A tryptophan, with its broad aromatic ring, sits on one helix of our target's largely helical binding site. The target is a Mor transcription activator family protein from Rhodanobacteraceae, possibly a single domain of it. Every structure and binding effect discussed here is computed, and nothing has been measured.

Target sequence: MGKPATRIPELIRDWKEIAAEALVDAGMPQERAQEVALQVVRRLCEAYAGQQFYMPVWLSMRITERDRKIAAEVAAGRSPDAVAKAYSLHLTTIYAICRRVAAAELAERQQTLFADD

Starting minibinder, 73 residues: MSDRELERILERMMRIAKREIRAVLRENGVDDEGLVLKMVFEPVFEAGKMFPGFSESQVRRIAERAMRKVARD

The predicted pose of the binder on its target:
């Protein structure tokens, strides 16, 4: 099983980089390729927001019970440093887990409501 | 979740990406269907890797099957 490290914000950054590389490979100047790639990513995010079941549901599937416990403890005010020690994880892992859980919960909320405001 | 279910999800994501990427490239003076298809595959494959219960090689095979359908029609 592959490492489940990718978060929604990191996934979006990866998409921009992948798109920009493809545009440069096709001959587009680097600065223009970055701008067009950002435009692509923004358009995809808007389109996928309208398809919330695909993005929010499968992202939620990647969240373990442990991850939800960790995020809940931090949200309840427990120091991320203390949580990291309690679970024998690096502090950066705790922050990554919290971001993943927050992204999944936001995506689930958007599934039941209009995409943004 | 089954292979077939993941394939359908990726296929739908790919069809959406194909439409939107083509539109953006056209707005920027680029009309290159091969480039559109190349730009569709990688981000959807990366999203597919986030699904639990599948190895990276499984996701790649499933994404490749989905992409072949999307590229044909």
């Amino acid at each position: 099983m592959g490492k489940p490290a990718t978060r929604i914000p990191e996934l979006i950054r990866d998409w921009k980089e992948i798109a920009a590389e493809a545009l440069v490979d096709a001959g587009m100047p680097q600065e223009r390729a970055q701008e067009v790639a950002l435009q692509v990513v923004r358009r995809l995010c808007e389109a996928y927001a309208g398809q919330q079941f695909y993005m929010p549901v499968w992202l939620s599937m990647r969240i373990t019970e442990r991850d939800r416990k960790i995020a809940a403890e931090v949200a309840a005010g427990r120091s991320p440093d203390a949580v990291a020690k309690a679970y024998s994880l690096h502090l950066t892992t705790i922050y990554a887990i919290c971001r993943r859980v927050a992204a999944a919960e936001l995506a689930e909320r958007q599934q039941t409501l209009f995409a943004d405001d | 979740m089954s292979d077939r279910e993941l394939e359908r999800i990726l296929e739908r994501m790919m069809r959406i990406a194909k439409r939107e990427i083509r539109a953006v490239l056209r707005e920027n003076g680029v009309d290159d269907e091969g480039l559109v298809l190349k730009m569709v595959f990688e981000p959807v494959f990366e999203a597919g890797k986030m699904f639990p219960g599948f190895s990276e090689s499984q996701v790649r095979r499933i994404a490749e099957r989905a992409m072949r359908k999307v590229a044909r029609d």

That tryptophan is target W15. The binder's second helix lies along it and target L11, I18 and A22, while the first helix runs past target V40, R43 and Y48. Each step makes one mutation in the binder and compares the result with the incumbent, the best design so far.

Problem: What does M50→Q do in the binder's second helix?

Solution: It is predicted to be neutral, so the starting design stays. Methionine lies against target T6, L11 and L59, whereas the more polar glutamine finds no lasting partner. The binder repositions, bringing its M13 and I16 against target Y54, which may offset the loss.

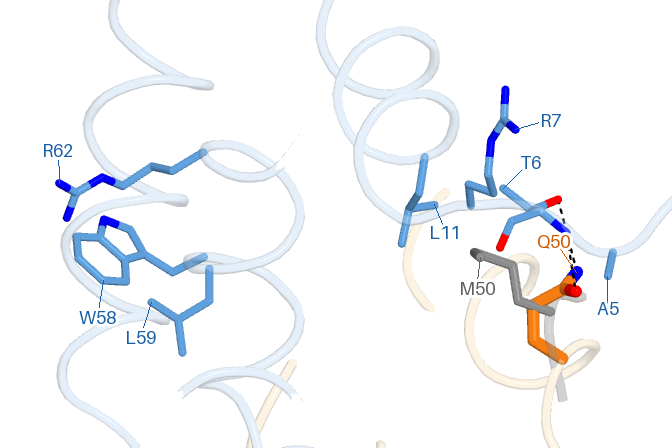
M50→Q near target T6, L11 and L59, with the old side chain gray, the new one orange and target residues blue. These views use one predicted model apiece and draw its polar contacts as dashes; the text follows the consensus of the predictions, so the two can differ.

Problem: How does E42→M, on the same helix, fare?

Solution: The calculation is indifferent, and the incumbent stands. Both side chains rest on target I18. Glutamate's carbon stem may already supply what this contact needs.

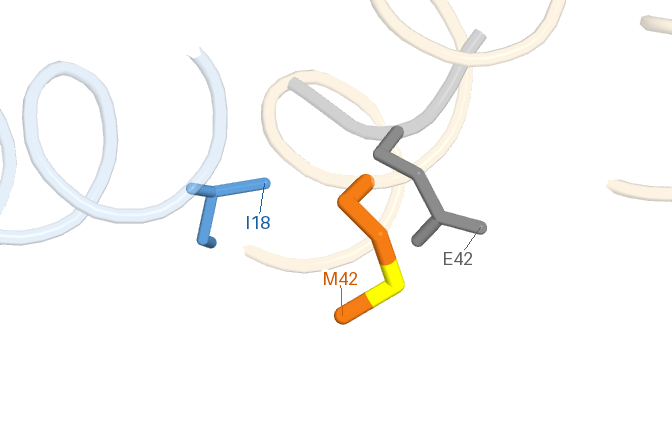
E42→M beside target I18.

Problem: What follows from I9→A in the first helix?

Solution: Expected affinity is essentially unchanged, and I9 stays. Isoleucine only grazes target W58 and alanine makes no persistent contact, so there is probably little to lose.

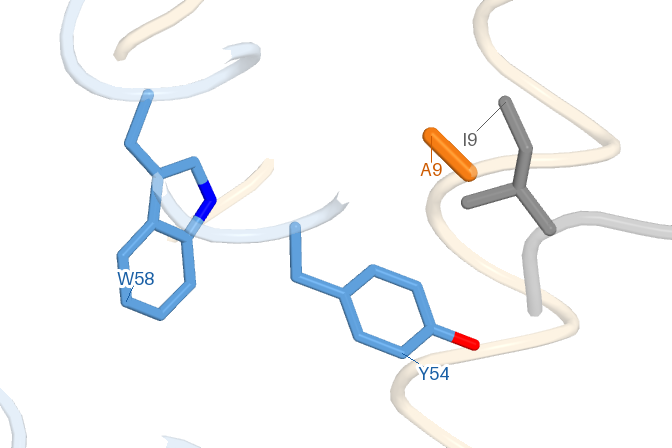
I9→A with target Y54 and W58.

Problem: And M13→V, one turn along?

Solution: The predicted effect is negligible, so the mutation is not kept. Valine preserves both the packing and the backbone hydrogen bond with target Y48, and also touches target W58. Either hydrophobic side chain appears to serve.

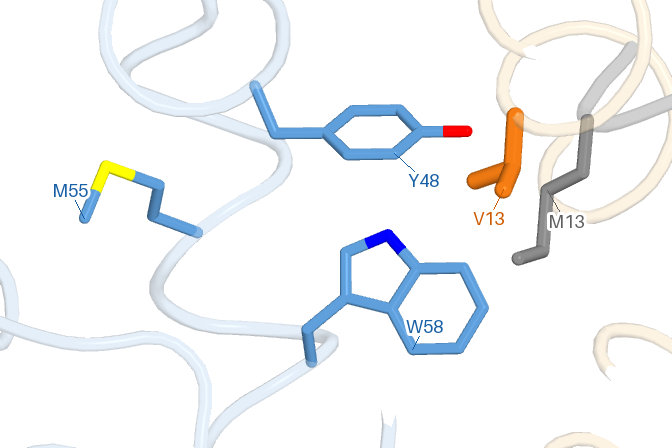
M13→V with target Y48, M55 and W58.

Problem: What happens with E46→A in the second helix?

Solution: It is expected to enhance affinity and becomes the incumbent. Glutamate merely brushes target L11; alanine brushes target L11, W15 and I18, while binder E20 loses contact with target L44. Such light contacts explain little. Plausibly the benefit comes from removing a charge beside a hydrophobic patch, or from alanine's preference for helices.

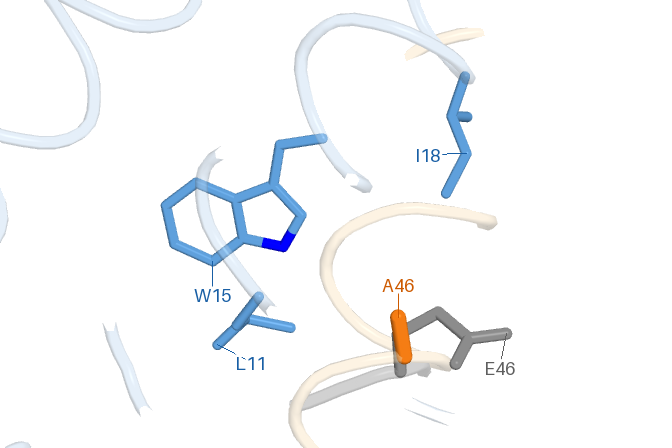
E46→A with target L11, W15 and I18.

Problem: What does the calculation make of V24→N in the first helix?

Solution: It strongly disfavors the mutation, and V24 stays. Asparagine meets the same target residues as valine: Q39, V40 and R43. The difference is probably chemical, since an amide tucked against a target valine and the stems of two long side chains gives up water without gaining a hydrogen bond to the target.

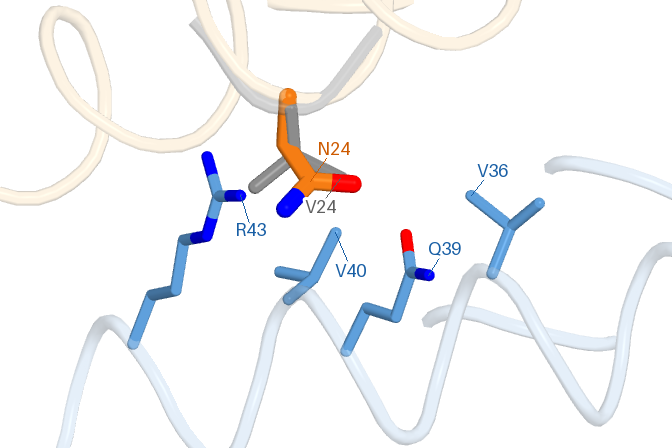
V24→N among target V36, Q39, V40 and R43.

Problem: Does K49→R, in the second helix, matter?

Solution: It is predicted to be neutral and is set aside. Lysine has no stable contact, and arginine just skims target G2 and P4. This position seems peripheral.

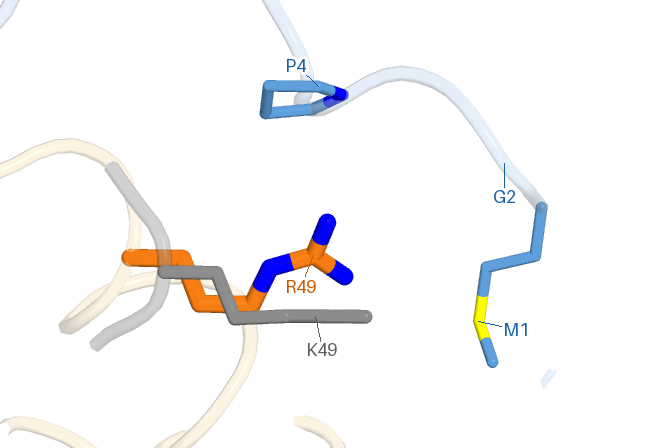
K49→R near target M1, G2 and P4.

Problem: Where does L35→R, in the second helix, leave us?

Solution: With what is expected to be a much weaker binder, so the incumbent holds. Leucine rests on target A26. Arginine touches target A22 and A26 and hydrogen-bonds to the backbone of the former, but the binder moves and its P43 loses a backbone hydrogen bond with target W15. A long, charged side chain apparently fits poorly on this alanine surface.

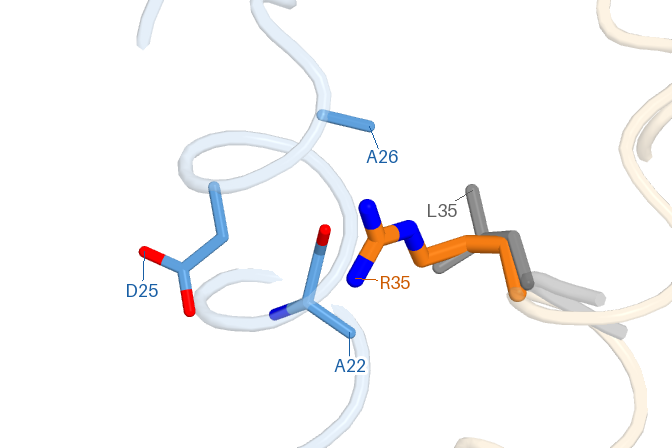
L35→R with target A22, D25 and A26, the old binder overlaid on the new pose.

Problem: What comes of E20→F in the first helix?

Solution: The predicted effect is strongly negative, and E20 is retained. Glutamate forms a salt bridge with target R43 and lies against target A47. Phenylalanine touches both but cannot pair with the charge, and binder R12 also loses its hydrogen bond to target Q51. Ring packing seems a poor substitute for these polar interactions.

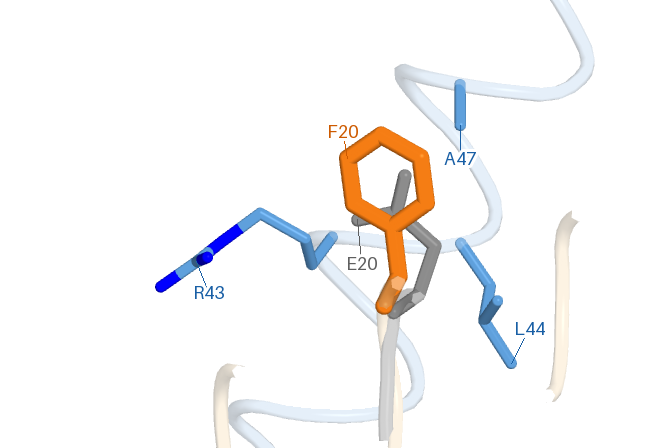
E20→F with target R43, L44 and A47.

Problem: How about N28→D, farther along that helix?

Solution: It is predicted to be highly deleterious and is dropped. Asparagine hydrogen-bonds to target Q39 and sits against target V36. Aspartate keeps the packing but exchanges that bond for a salt bridge with target R32. Perhaps the amide's ability to donate a hydrogen bond matters, or a charge is costly beside valine. A new salt bridge guarantees nothing.

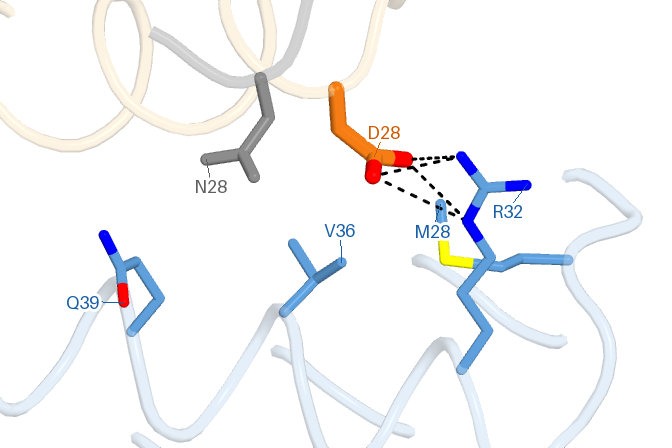
N28→D with target M28, R32, V36 and Q39.

Problem: What is the effect of R12→I in the first helix?

Solution: It is expected to reduce affinity, so R12 remains. Arginine hydrogen-bonds to target Q51, while isoleucine holds on to nothing. The binder also settles differently, and its M50 leaves target T6 and L11. Arginine's long polar reach may help anchor this end.

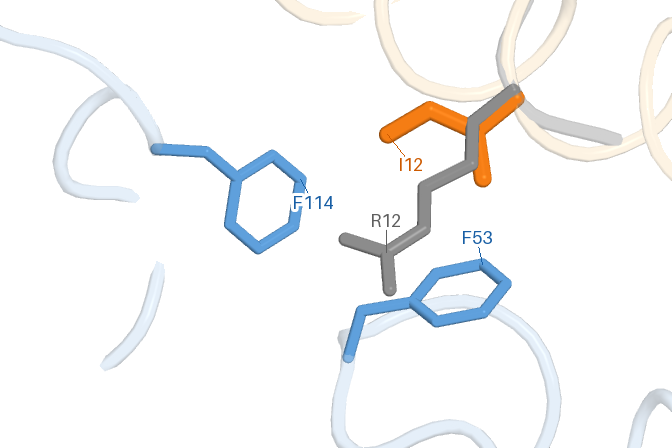
R12→I with target F53 and F114, the old binder superimposed on the new pose.

Problem: How does A17→Q, also in the first helix, compare?

Solution: The calculation disfavors it, and alanine stays. Alanine lightly touches target L44 and Y48; glutamine presses on the first and hydrogen-bonds to the second. Yet the pose changes and binder M50 loses target T6, suggesting that the larger side chain needs more room than the site offers.

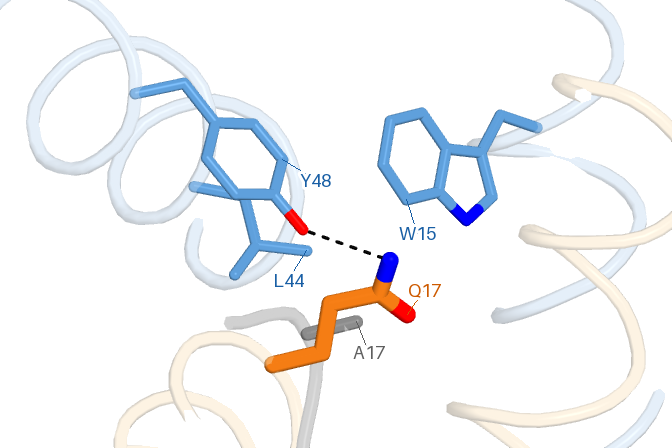
A17→Q with target W15, L44 and Y48.

Problem: What does L35→H do in the second helix?

Solution: It is expected to reduce affinity sharply and is discarded. Like arginine, histidine adds packing and a backbone hydrogen bond at target A22 to leucine's contact with target A26. Again the binder shifts and its P43 loses the bond to target W15. Both results suggest that this surface prefers an aliphatic side chain to a polar one.

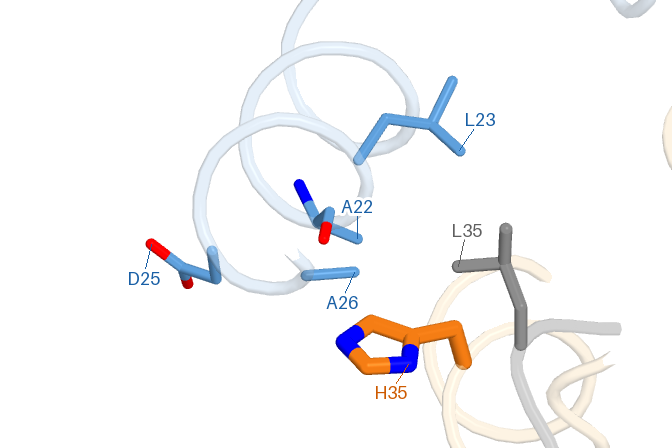
L35→H with target A22, L23, D25 and A26.

Problem: And E20→K in the first helix?

Solution: The predicted effect is negative, leaving the incumbent in place. Lysine lies along target R43, L44 and A47, but puts a positive charge where glutamate paired with the arginine. Both replacements here forfeit the salt bridge, the likely shared cost, although the contacts do not explain why phenylalanine fares worse.

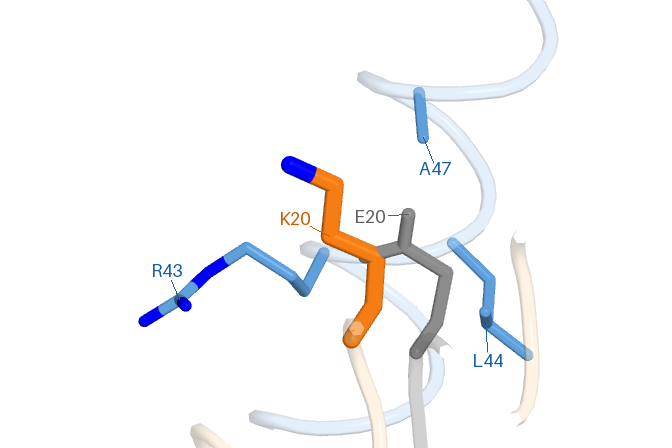
E20→K with target R43, L44 and A47.

Problem: What happens with V24→F in the first helix?

Solution: It is heavily disfavored by the calculation, and valine stays. No reliable bound arrangement emerges, so we cannot read new contacts. The ring may be too large for valine's place against target Q39, V40 and R43. Taken with asparagine, this suggests that both size and polarity count.

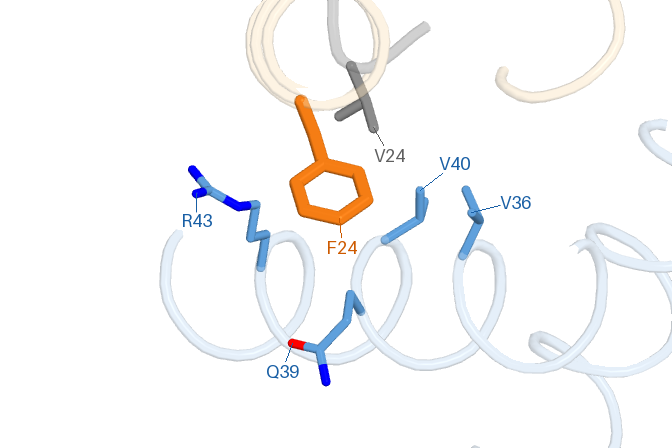
V24→F with target V36, Q39, V40 and R43.

Problem: What does P43→I do in the second helix?

Solution: It is predicted to be beneficial and joins E46→A in the incumbent. Isoleucine keeps proline's backbone hydrogen bond with target W15 and its packing on target W15 and I18, and also reaches target L44. As the pose adjusts, binder M39 trades target L23 for target A22 and V40. Fuller hydrophobic packing probably helps, as may removing a proline from a helix.

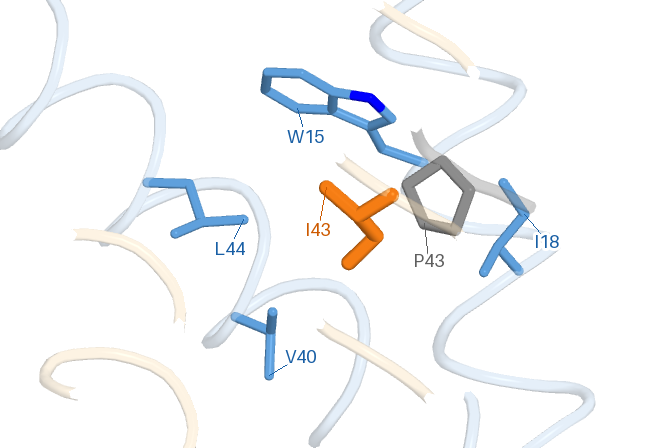
P43→I among target W15, I18, V40 and L44.

Problem: How does A47→G, one turn along the binder, fare?

Solution: The predicted effect is neutral, so the incumbent is unchanged. Alanine sits against target L11, while glycine only brushes target L11 and W15. The methyl group seems to contribute little.

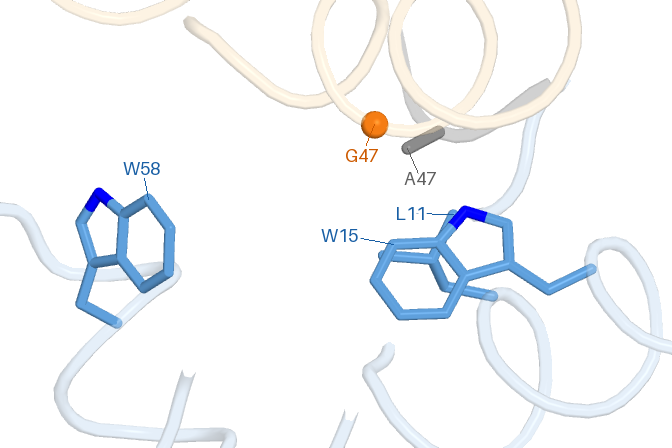
A47→G with target L11, W15 and W58.

Problem: What follows from I43→K in the second helix?

Solution: This variant is expected to be a weaker binder, so isoleucine stays. Lysine still contacts target W15 and L44, reaches target A19 and V40, and adds a hydrogen bond to the tryptophan's backbone. However, it loses target I18, and binder M39 leaves target A22 and V40. Burying a charge among these hydrophobic residues probably costs more than the bond repays.

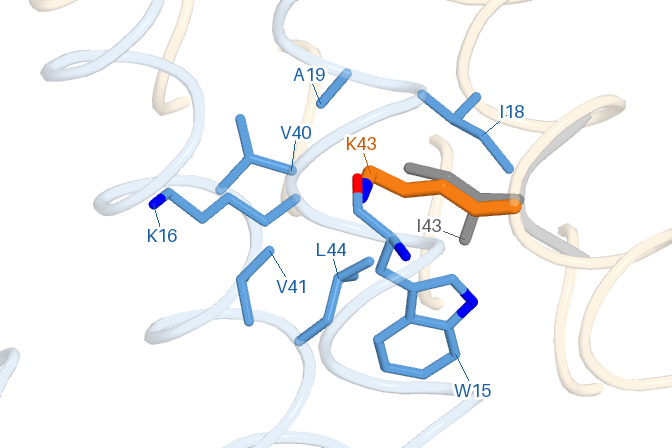
I43→K with target W15, I18, A19, V40 and L44.

The best design overall carries E46→A and P43→I. It is expected to be a much stronger binder than the starting design, and its interface is modelled with confidence.

Final sequence: MSDRELERILERMMRIAKREIRAVLRENGVDDEGLVLKMVFEIVFAAGKMFPGFSESQVRRIAERAMRKVARD

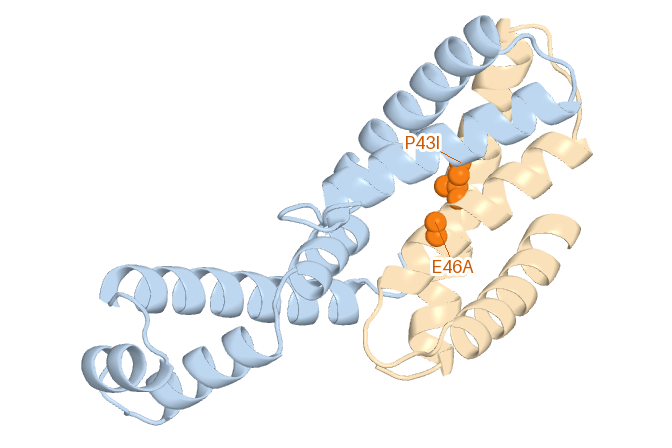
The final complex, with the target pale blue, the binder pale orange and the side chains that differ from the start as orange spheres.

So what does this target want? The predictions favor hydrophobic side chains along the binder's second helix: isoleucine at 43 against target W15, I18 and L44, alanine over glutamate at 46, and leucine at 35 on target A22 and A26. On the first helix they favor a small residue at 17 and a compact, nonpolar valine at 24. They also favor three polar pairings: binder R12 with target Q51, binder E20 with target R43, and binder N28 with target Q39 and R32.

Binder positions 9, 13, 42, 47, 49 and 50 tolerate the substitutions tried. The calculations argue against polar or charged side chains at binder positions 24, 35 and 43, extra bulk at 17 and 24, and giving up the acid at 20 or the amide at 28, even when the replacement makes more contacts.